# Maturing a Minibinder Against a DsbD N-terminal Domain

The target is the N-terminal domain of the thiol:disulfide interchange protein DsbD from a Myxococcales bacterium. DsbD proteins carry reducing power across the bacterial inner membrane.

Target sequence: MRQTAVFVLLSSAAALGCQSTSKASEPTARPAAAPAVTAPVSAASVPAPAAPYTVRIVPGDAAVAKPATSLIEVTPGPGFHMNKDFPTRLRLTAAPGVTLGKNELLKEDAELSDEQLRFSVAFTATTAGQTTLSALGDFSICNDTTCKLIRDEKLAWDVDVKP

The binder is a 73-residue minibinder with three helices.

Starting binder sequence: GGGSTYSYYEILYYYYNYAYYYRLGNRRIARELRRILRRLLLQNGHSEKQAESILRQIEEEAEREQEEERRRQ

Here is the predicted structure of the unmutated complex.
């Protein structure tokens, strides 16, 4: 019985949580509906409050069968800094024709400072053309009084794979 | 904050376990885990307000998950 290390599924360095809010749940028709009437609106599909951080993605150069790297950089907004004592991680989704170096990156795989969080996503593509990579990010930022815990930040980017 | 490597992994352990037992509704264990996690956050340089902010967000996330599960049931 996988224990709830499951729900602490954020896979601590030691324990292998599998769950948190990423509980395999029933997303109810999110893409198909505008649930303005009955269901709460997904934060991803409505104007969220301005996030006190920005995300920059550098897809990098890729060619068939050559190792490639994409960069994901999180920068805290004014007055905020990265919280280095949080279970920082990036969970990557397999894509057709892409081999990932790792499917989960942890704090020790990242460049993490007060000013920035950077992940280097290693992959090798086997098919030329445009390929979309996807990930979920967990990280935290703080100002003097408040810390914000960001979980399951949806990230997606395109890589143009040369033949 | 910047604790040692062992301090970081200790904090991770309590992050995960507090969220777990809080979500299960095991209030006795959750209370103890909350106290320990709070202490570790303060020891690693978080202010009292920052530590409380973190603890409350863990609780709020757990409560949303409990509510979501009830709706599926």
């Amino acid at each position: 019985m996988r224990q709830t290390a499951v729900f602490v599924l954020l896979s601590s360095a030691a324990a292998l949580g599998c769950q948190s809010t990423s509980k395999a749940s029933e997303p109810t028709a999110r893409p198909a509906a505008a649930p303005a009437v009955t269901a709460p609106v997904s934060a991803a599909s409505v104007p969220a409050p301005a996030a006190p951080y920005t995300v920059r993605i550098v897809p990098g150069d890729a060619a068939v069968a050559k190792p490639a790297t994409s960069l994901i950089e999180v920068t805290p907004g004014p007055g905020f800094h990265m919280n280095k004592d949080f279970p920082t991680r990036l969970r990557l989704t397999a894509a057709p024709g892409v081999t990932l170096g790792k499917n989960e990156l942890l704090k020790e795989d990242a460049e993490l400072s007060d000013e920035q969080l950077r992940f280097s996503v290693a992959f090798t593509a086997t098919t030329a053309g445009q390929t979309t990579l996807s990930a979920l990010g967990d990280f935290s930022i703080c100002n003097d009084t408040t810390c914000k815990l960001i979980r399951d930040e949806k990230l997606a980017w395109d890589v143009d794979v040369k033949p | 904050g910047g604790g040692s490597t062992y301090s970081y992994y200790e904090i991770l352990y309590y992050y995960y376990n507090y969220a777990y037992y809080y979500r299960l509704g095991n209030r006795r264990i959750a209370r103890e885990l909350r106290r320990i996690l709070r202490r570790l956050l303060l020891q690693n340089g978080h202010s009292e307000k920052q530590a409380e902010s973190i603890l409350r967000q863990i609780e709020e996330e757990a409560e949303r998950e409990q509510e979501e599960e009830r709706r599926r049931q």

The site joins two target stretches, the loop D85 to P87 and the segment N143 to L149, with K107, E108 and R151 at its edges. In the starting pose, binder helix 1 lays tyrosines over the first stretch, N44 and H46 reach target D85, and helix 3 runs along the second stretch. Every structure and every verdict below is a model's opinion of the interface, not a laboratory measurement.

Each mutant is compared with the running best, which changes only when a mutant is predicted to beat it.

## L12I, Y15H and I58Q

Three replacements arrive together. On binder helix 1, L12 packs against target P87, and Y15 covers target F86 and P87. On helix 3, I58 only grazes target L149 and R151.

The triple mutant is predicted to associate far less readily than the running best, which stays as it is. The model no longer places the binder with confidence, so there are no new contacts to read. Y15H gives up a large aromatic ring for a smaller, more polar one, a plausible cost beside F86, but the three effects cannot be separated.

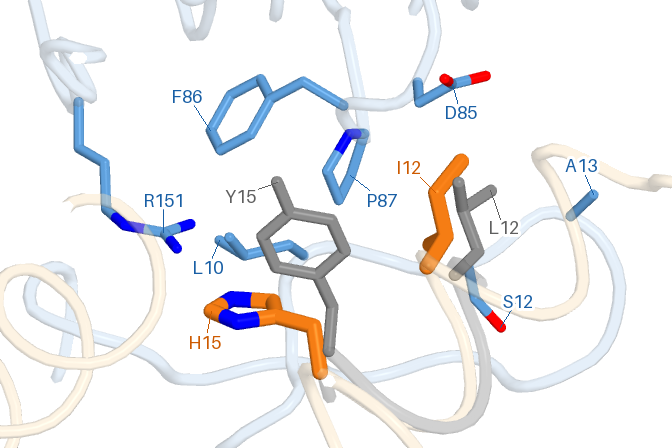
L12I and Y15H on the earlier pose, with the old side chains in gray, the new ones in orange and target residues, including F86 and P87, in blue. Throughout, dashed lines are the polar contacts of just the one model drawn; the text counts only contacts that most of the models share.

## E65K

E65 sits late on binder helix 3 and has no lasting contact with the target. The replacement reverses its charge.

The predicted grip of the E65K mutant on the target loosens, and the running best is kept. K65 finds no target partner either, but the whole pose shifts and binder N44 loses its hydrogen bond to target D85. That loss may account for the result, though the contacts do not show how a change at position 65 causes it.

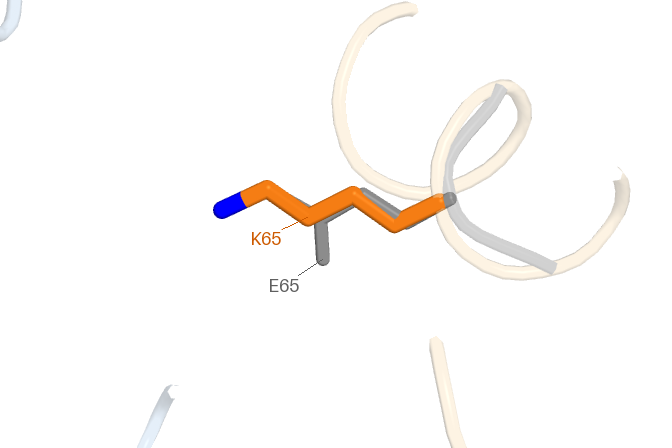
E65K, with the old binder laid onto the new pose; no target residue is close enough to be drawn.

## R23Q, S53M and R71M

Of these three binder positions, only S53 on helix 3 meets the target. It packs on T146, and its side chain hydrogen-bonds to the backbone of C147. R23 and R71 touch nothing on the target.

The triple mutant is predicted to be strongly affinity-lowering, so the running best is unchanged. No reliable pose remains. Methionine is bulkier than serine and lacks its hydroxyl, which probably suits this spot poorly, but the other two replacements may share the blame.

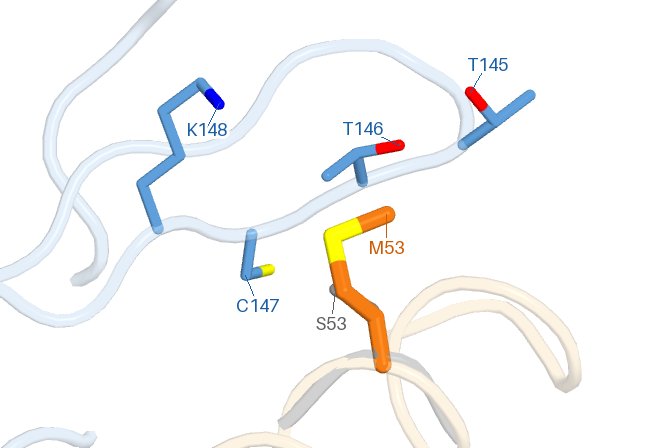
S53M on the earlier pose, near target T145, T146, C147 and K148.

## A51V

A51 lies on binder helix 3, between residues that touch the target, yet makes no steady contact itself. The replacement adds a little nonpolar bulk.

The A51V mutant is predicted to associate more readily than the running best, and it becomes the new one. V51 does not touch the target either. The pose shifts, but the listed contacts do not explain the gain.

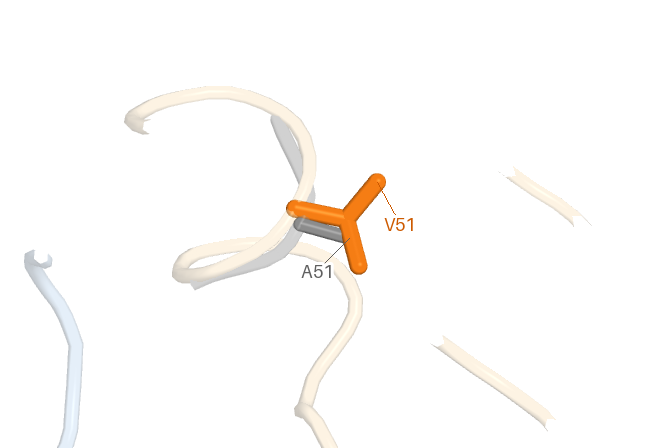
A51V on helix 3; no target residue is close enough to be drawn.

## H46F, S53A and Q57E

All three binder residues work at the interface. H46, in a loop, hydrogen-bonds to target D85 and packs on it. S53 holds T146 and the backbone of C147. Q57 hydrogen-bonds to the backbone of C147 and L149 while packing on K148 and L149.

The predicted grip of this mutant loosens drastically, and A51V remains the running best. The pose can no longer be trusted. Each replacement removes or alters a polar group that had a target partner, which likely hurts, though their shares are unknown.

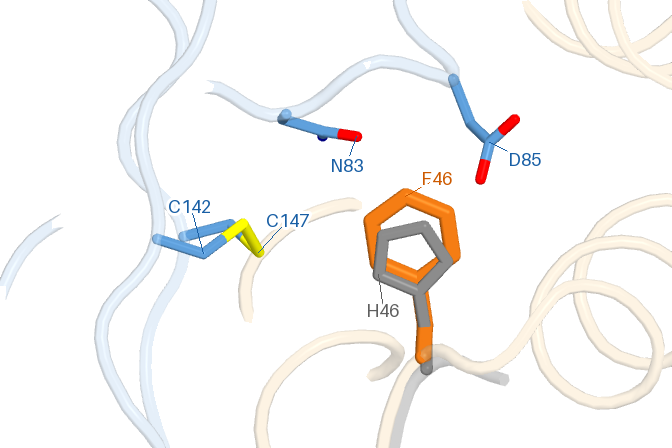
H46F on the earlier pose, near target N83, D85, C142 and C147.

## L12N, Y15F and N44Q

L12 and Y15 pack on the target's F86 and P87 region, as before. N44, on binder helix 2, both packs on target D85 and hydrogen-bonds to it.

The triple mutant is predicted to be affinity-lowering, and the running best holds. N12 still packs on P87, and F15 still covers F86 and P87. Q44 keeps its packing on D85 but not the hydrogen bond, and H46 stops packing on D85. The weakened hold on D85 is the likeliest reason, with the usual caution about combined edits.

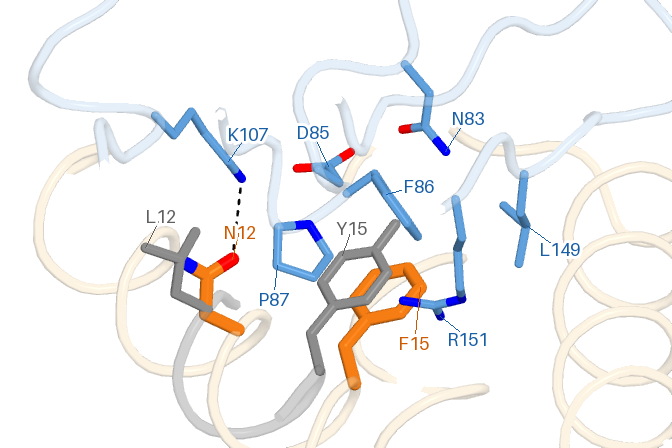
L12N and Y15F near target F86, P87 and neighboring residues.

## Q57E

Here Q57 changes alone. Its side chain hydrogen-bonds to the backbone of target C147 and L149, and it packs on K148 and L149.

The Q57E mutant is predicted to associate far less readily than the running best, which is retained. No dependable pose is left. Glutamate is nearly the same size as glutamine, so the new negative charge, in place of a neutral amide, is the probable cause.

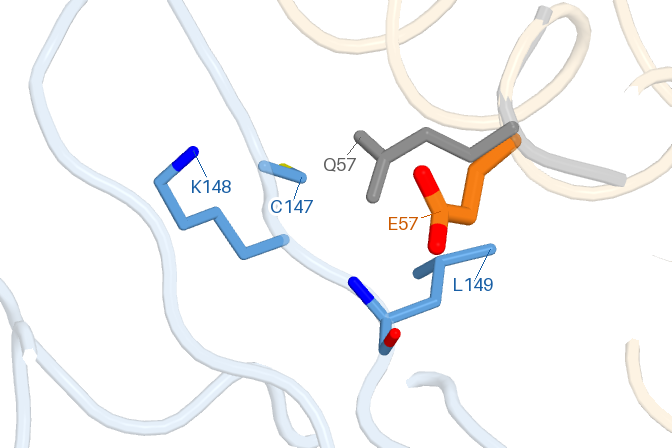
Q57E on the earlier pose, near target C147, K148 and L149.

## L41A

L41, on binder helix 2, makes only slight contact with target D85. Alanine trims away most of its side chain.

The predicted grip of the L41A mutant loosens severely, and the running best stands. The binding pose becomes unreliable. With so little target contact to lose, the leucine may matter mainly for packing within the binder.

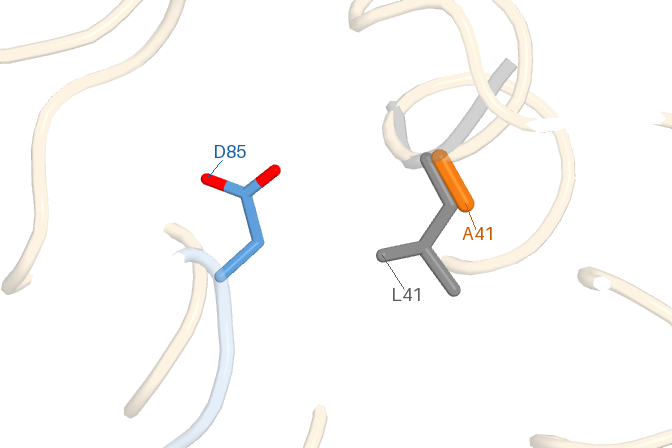
L41A on the earlier pose, near target D85.

## L41I

The same binder leucine, with the same slight touch on D85, now becomes isoleucine, an equally greasy residue of equal size but different branching.

The L41I mutant is predicted to be strongly affinity-lowering, and the running best does not move. Again the pose is not credible. Lost bulk cannot explain this case, so the position seems sensitive to side-chain shape as well as size.

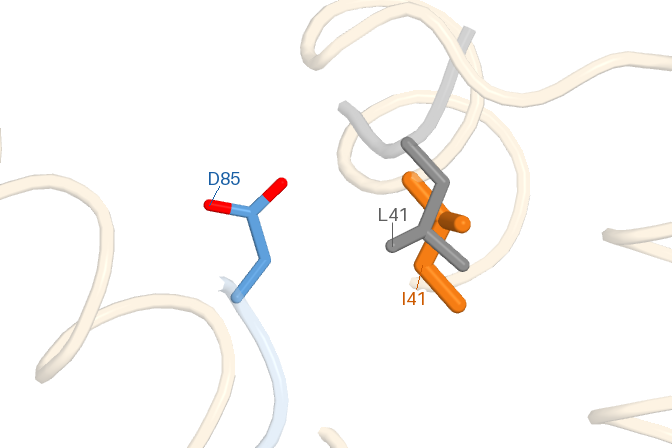
L41I near target D85.

## G3N and L12V

G3 lies in the binder's flexible start, away from the target. L12 packs on target P87, and valine shortens it while keeping it nonpolar.

The double mutant is predicted to associate more readily than the running best and replaces it. N3 gains no target contact, V12 still packs on P87, and H46 loses its packing on D85 as the pose shifts. A compact nonpolar side chain evidently can suit the proline, but the contacts do not explain the gain or divide it between the two edits.

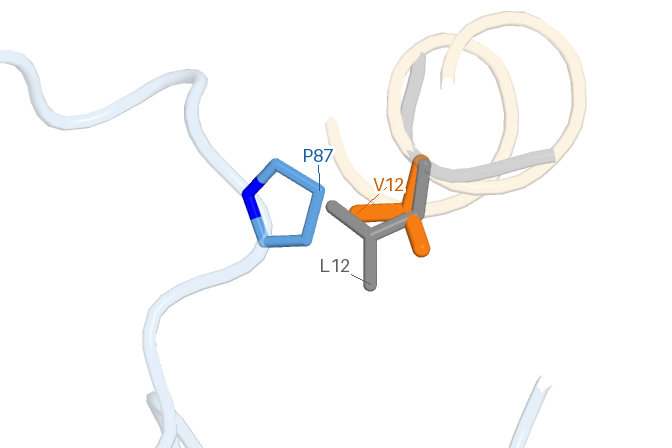
L12V near target P87, with the old binder laid onto the new pose.

## I54A

I54, on binder helix 3, packs on target C147 and L149. Alanine keeps the nonpolar character but removes most of the bulk.

The predicted grip of the I54A mutant loosens greatly, and the running best carries on. No confident placement survives. The likely reason is lost nonpolar contact in the middle of the helix 3 interface.

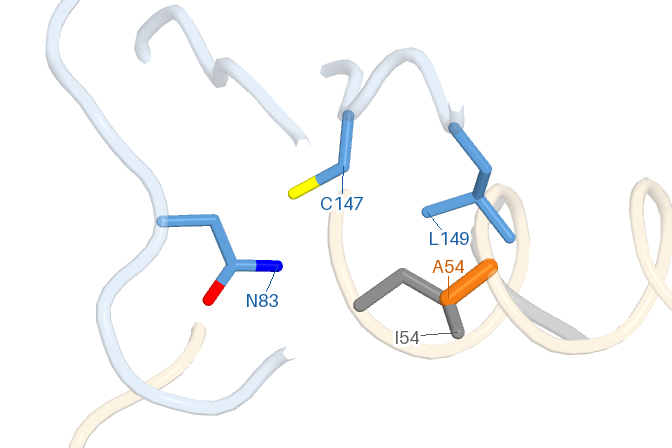
I54A on the earlier pose, near target N83, C147 and L149.

## N17E, I36R and H46F

N17, on binder helix 1, brushes target L10, and I36, on helix 2, has no target contact. H46 now hydrogen-bonds to both N83 and D85 of the target.

This triple mutant is predicted to be strongly affinity-lowering, leaving the running best in place. The model cannot settle on a pose. Phenylalanine cannot replace the histidine's side-chain hydrogen bonds, a likely handicap, but the two new charges elsewhere could matter as much.

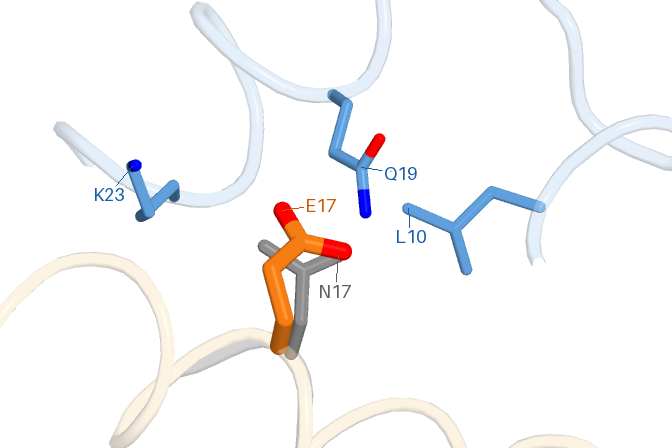
N17E on the earlier pose, near target L10, Q19 and K23.

## E10Q, Y22R and L33P

None of these binder residues touches the target. E10 and Y22 are on helix 1, and L33 is on helix 2. The replacements remove a negative charge, add a positive one and introduce a proline.

The triple mutant is predicted to associate more readily than the running best and takes over that role. All three new residues also stay clear of the target. The pose shifts, but direct contacts at these positions cannot explain the improvement, nor can it be assigned to any one edit.

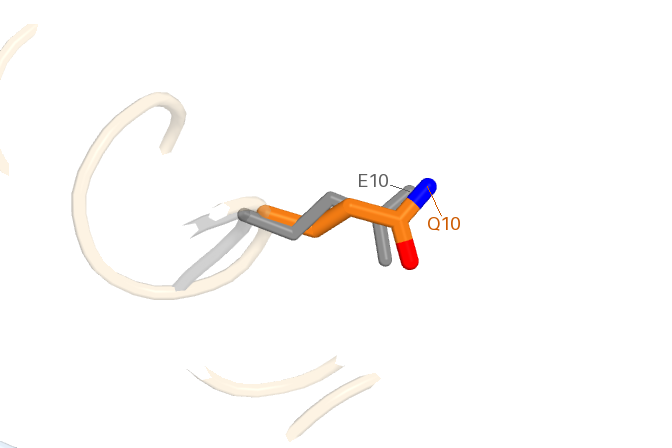
E10Q, with the old binder laid onto the new pose; no target residue is close enough to be drawn.

## Y9D

Y9, on binder helix 1, hydrogen-bonds to target E108. Aspartate is smaller and negatively charged.

The predicted grip of the Y9D mutant neither tightens nor loosens appreciably, and the running best is kept. D9 has no steady target contact, as might be expected with two negative charges facing each other. The hydrogen bond to E108 therefore seems to add little.

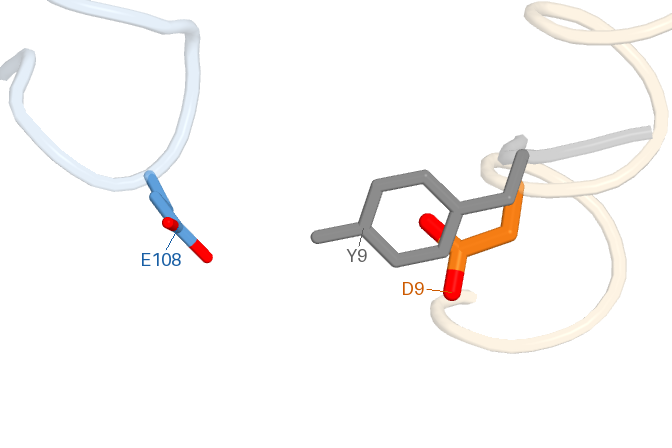
Y9D near target E108.

## Y15W, Q50D and R64L

In the running best, binder Y15 packs on target F86, P87 and L149 and hydrogen-bonds to R151. Q50 hydrogen-bonds to the backbone of N143 and packs on D144, T145 and C147. R64 touches nothing on the target.

The triple mutant is predicted to be strongly affinity-lowering, and the running best persists. Its pose is not reliable. Q50D puts a shorter, negatively charged side chain beside target D144, a plausible source of repulsion, but Y15W and R64L cannot be excluded.

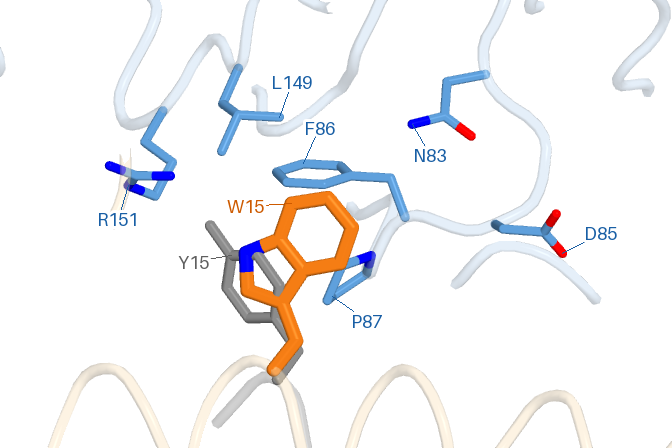
Y15W on the earlier pose, near target F86, P87, L149 and R151.

## I54F

I54 again packs on target C147 and L149, and this time the replacement is larger and aromatic.

The I54F mutant is predicted to associate about as readily as the running best, so it is not carried forward. F54 keeps both contacts and adds F86. Binder Q57 gains packing on K148 and E61 on R151, while Y15 loses L149. These gains and losses may roughly cancel.

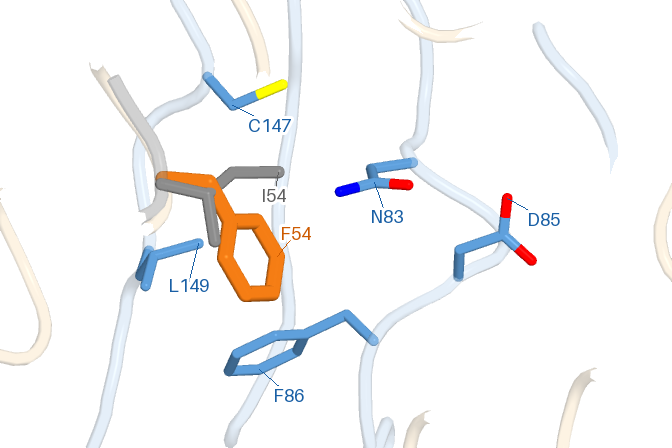
I54F near target F86, C147 and L149.

## The final design

The overall best is the E10Q, Y22R and L33P mutant, which also carries A51V, G3N and L12V. It is predicted to bind far better than the starting design.

Final binder sequence: GGNSTYSYYQIVYYYYNYAYYRRLGNRRIAREPRRILRRLLLQNGHSEKQVESILRQIEEEAEREQEEERRRQ

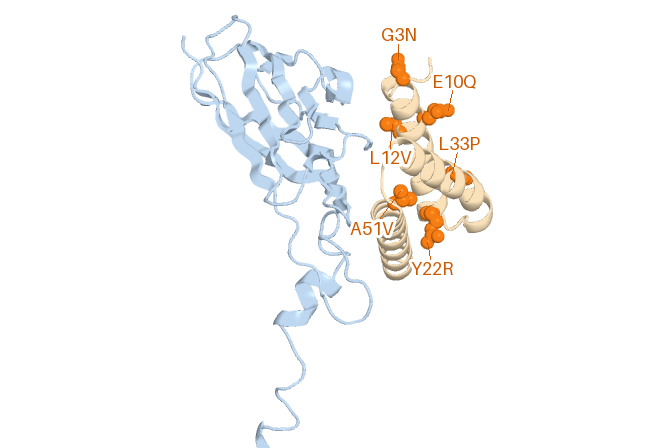
The whole final complex, with the target in pale blue, the binder in pale orange and the changed side chains as orange spheres.

## What this target wants from a binder

The predictions favor aromatic side chains over the target's D85 to P87 loop. Y8 and Y15 do this work, and Y15 also reaches R151. Phenylalanine at 15 keeps the packing, while histidine and tryptophan appear only in failing groups, so their own effects stay uncertain. Position 12 needs only something modest against P87, and valine serves.

Target D85 favors polar partners such as N44 and H46. Losing the N44 hydrogen bond accompanies weaker predictions, and H46F appears only in mutants that fare far worse, though never alone.

Along N143 to L149, the predictions favor neutral polar side chains that hydrogen-bond to the target's backbone, namely Q50, S53 and Q57. The clearest warning is Q57E, tested alone. Position 54 needs nonpolar bulk: isoleucine and phenylalanine serve, alanine does not. E61 offers a negative charge to R151, although no mutant tests it.

Finally, residues that scarcely touch the target still matter. L41 tolerates neither alanine nor isoleucine, whereas A51V helps without touching the target. Y9 looks more open to change.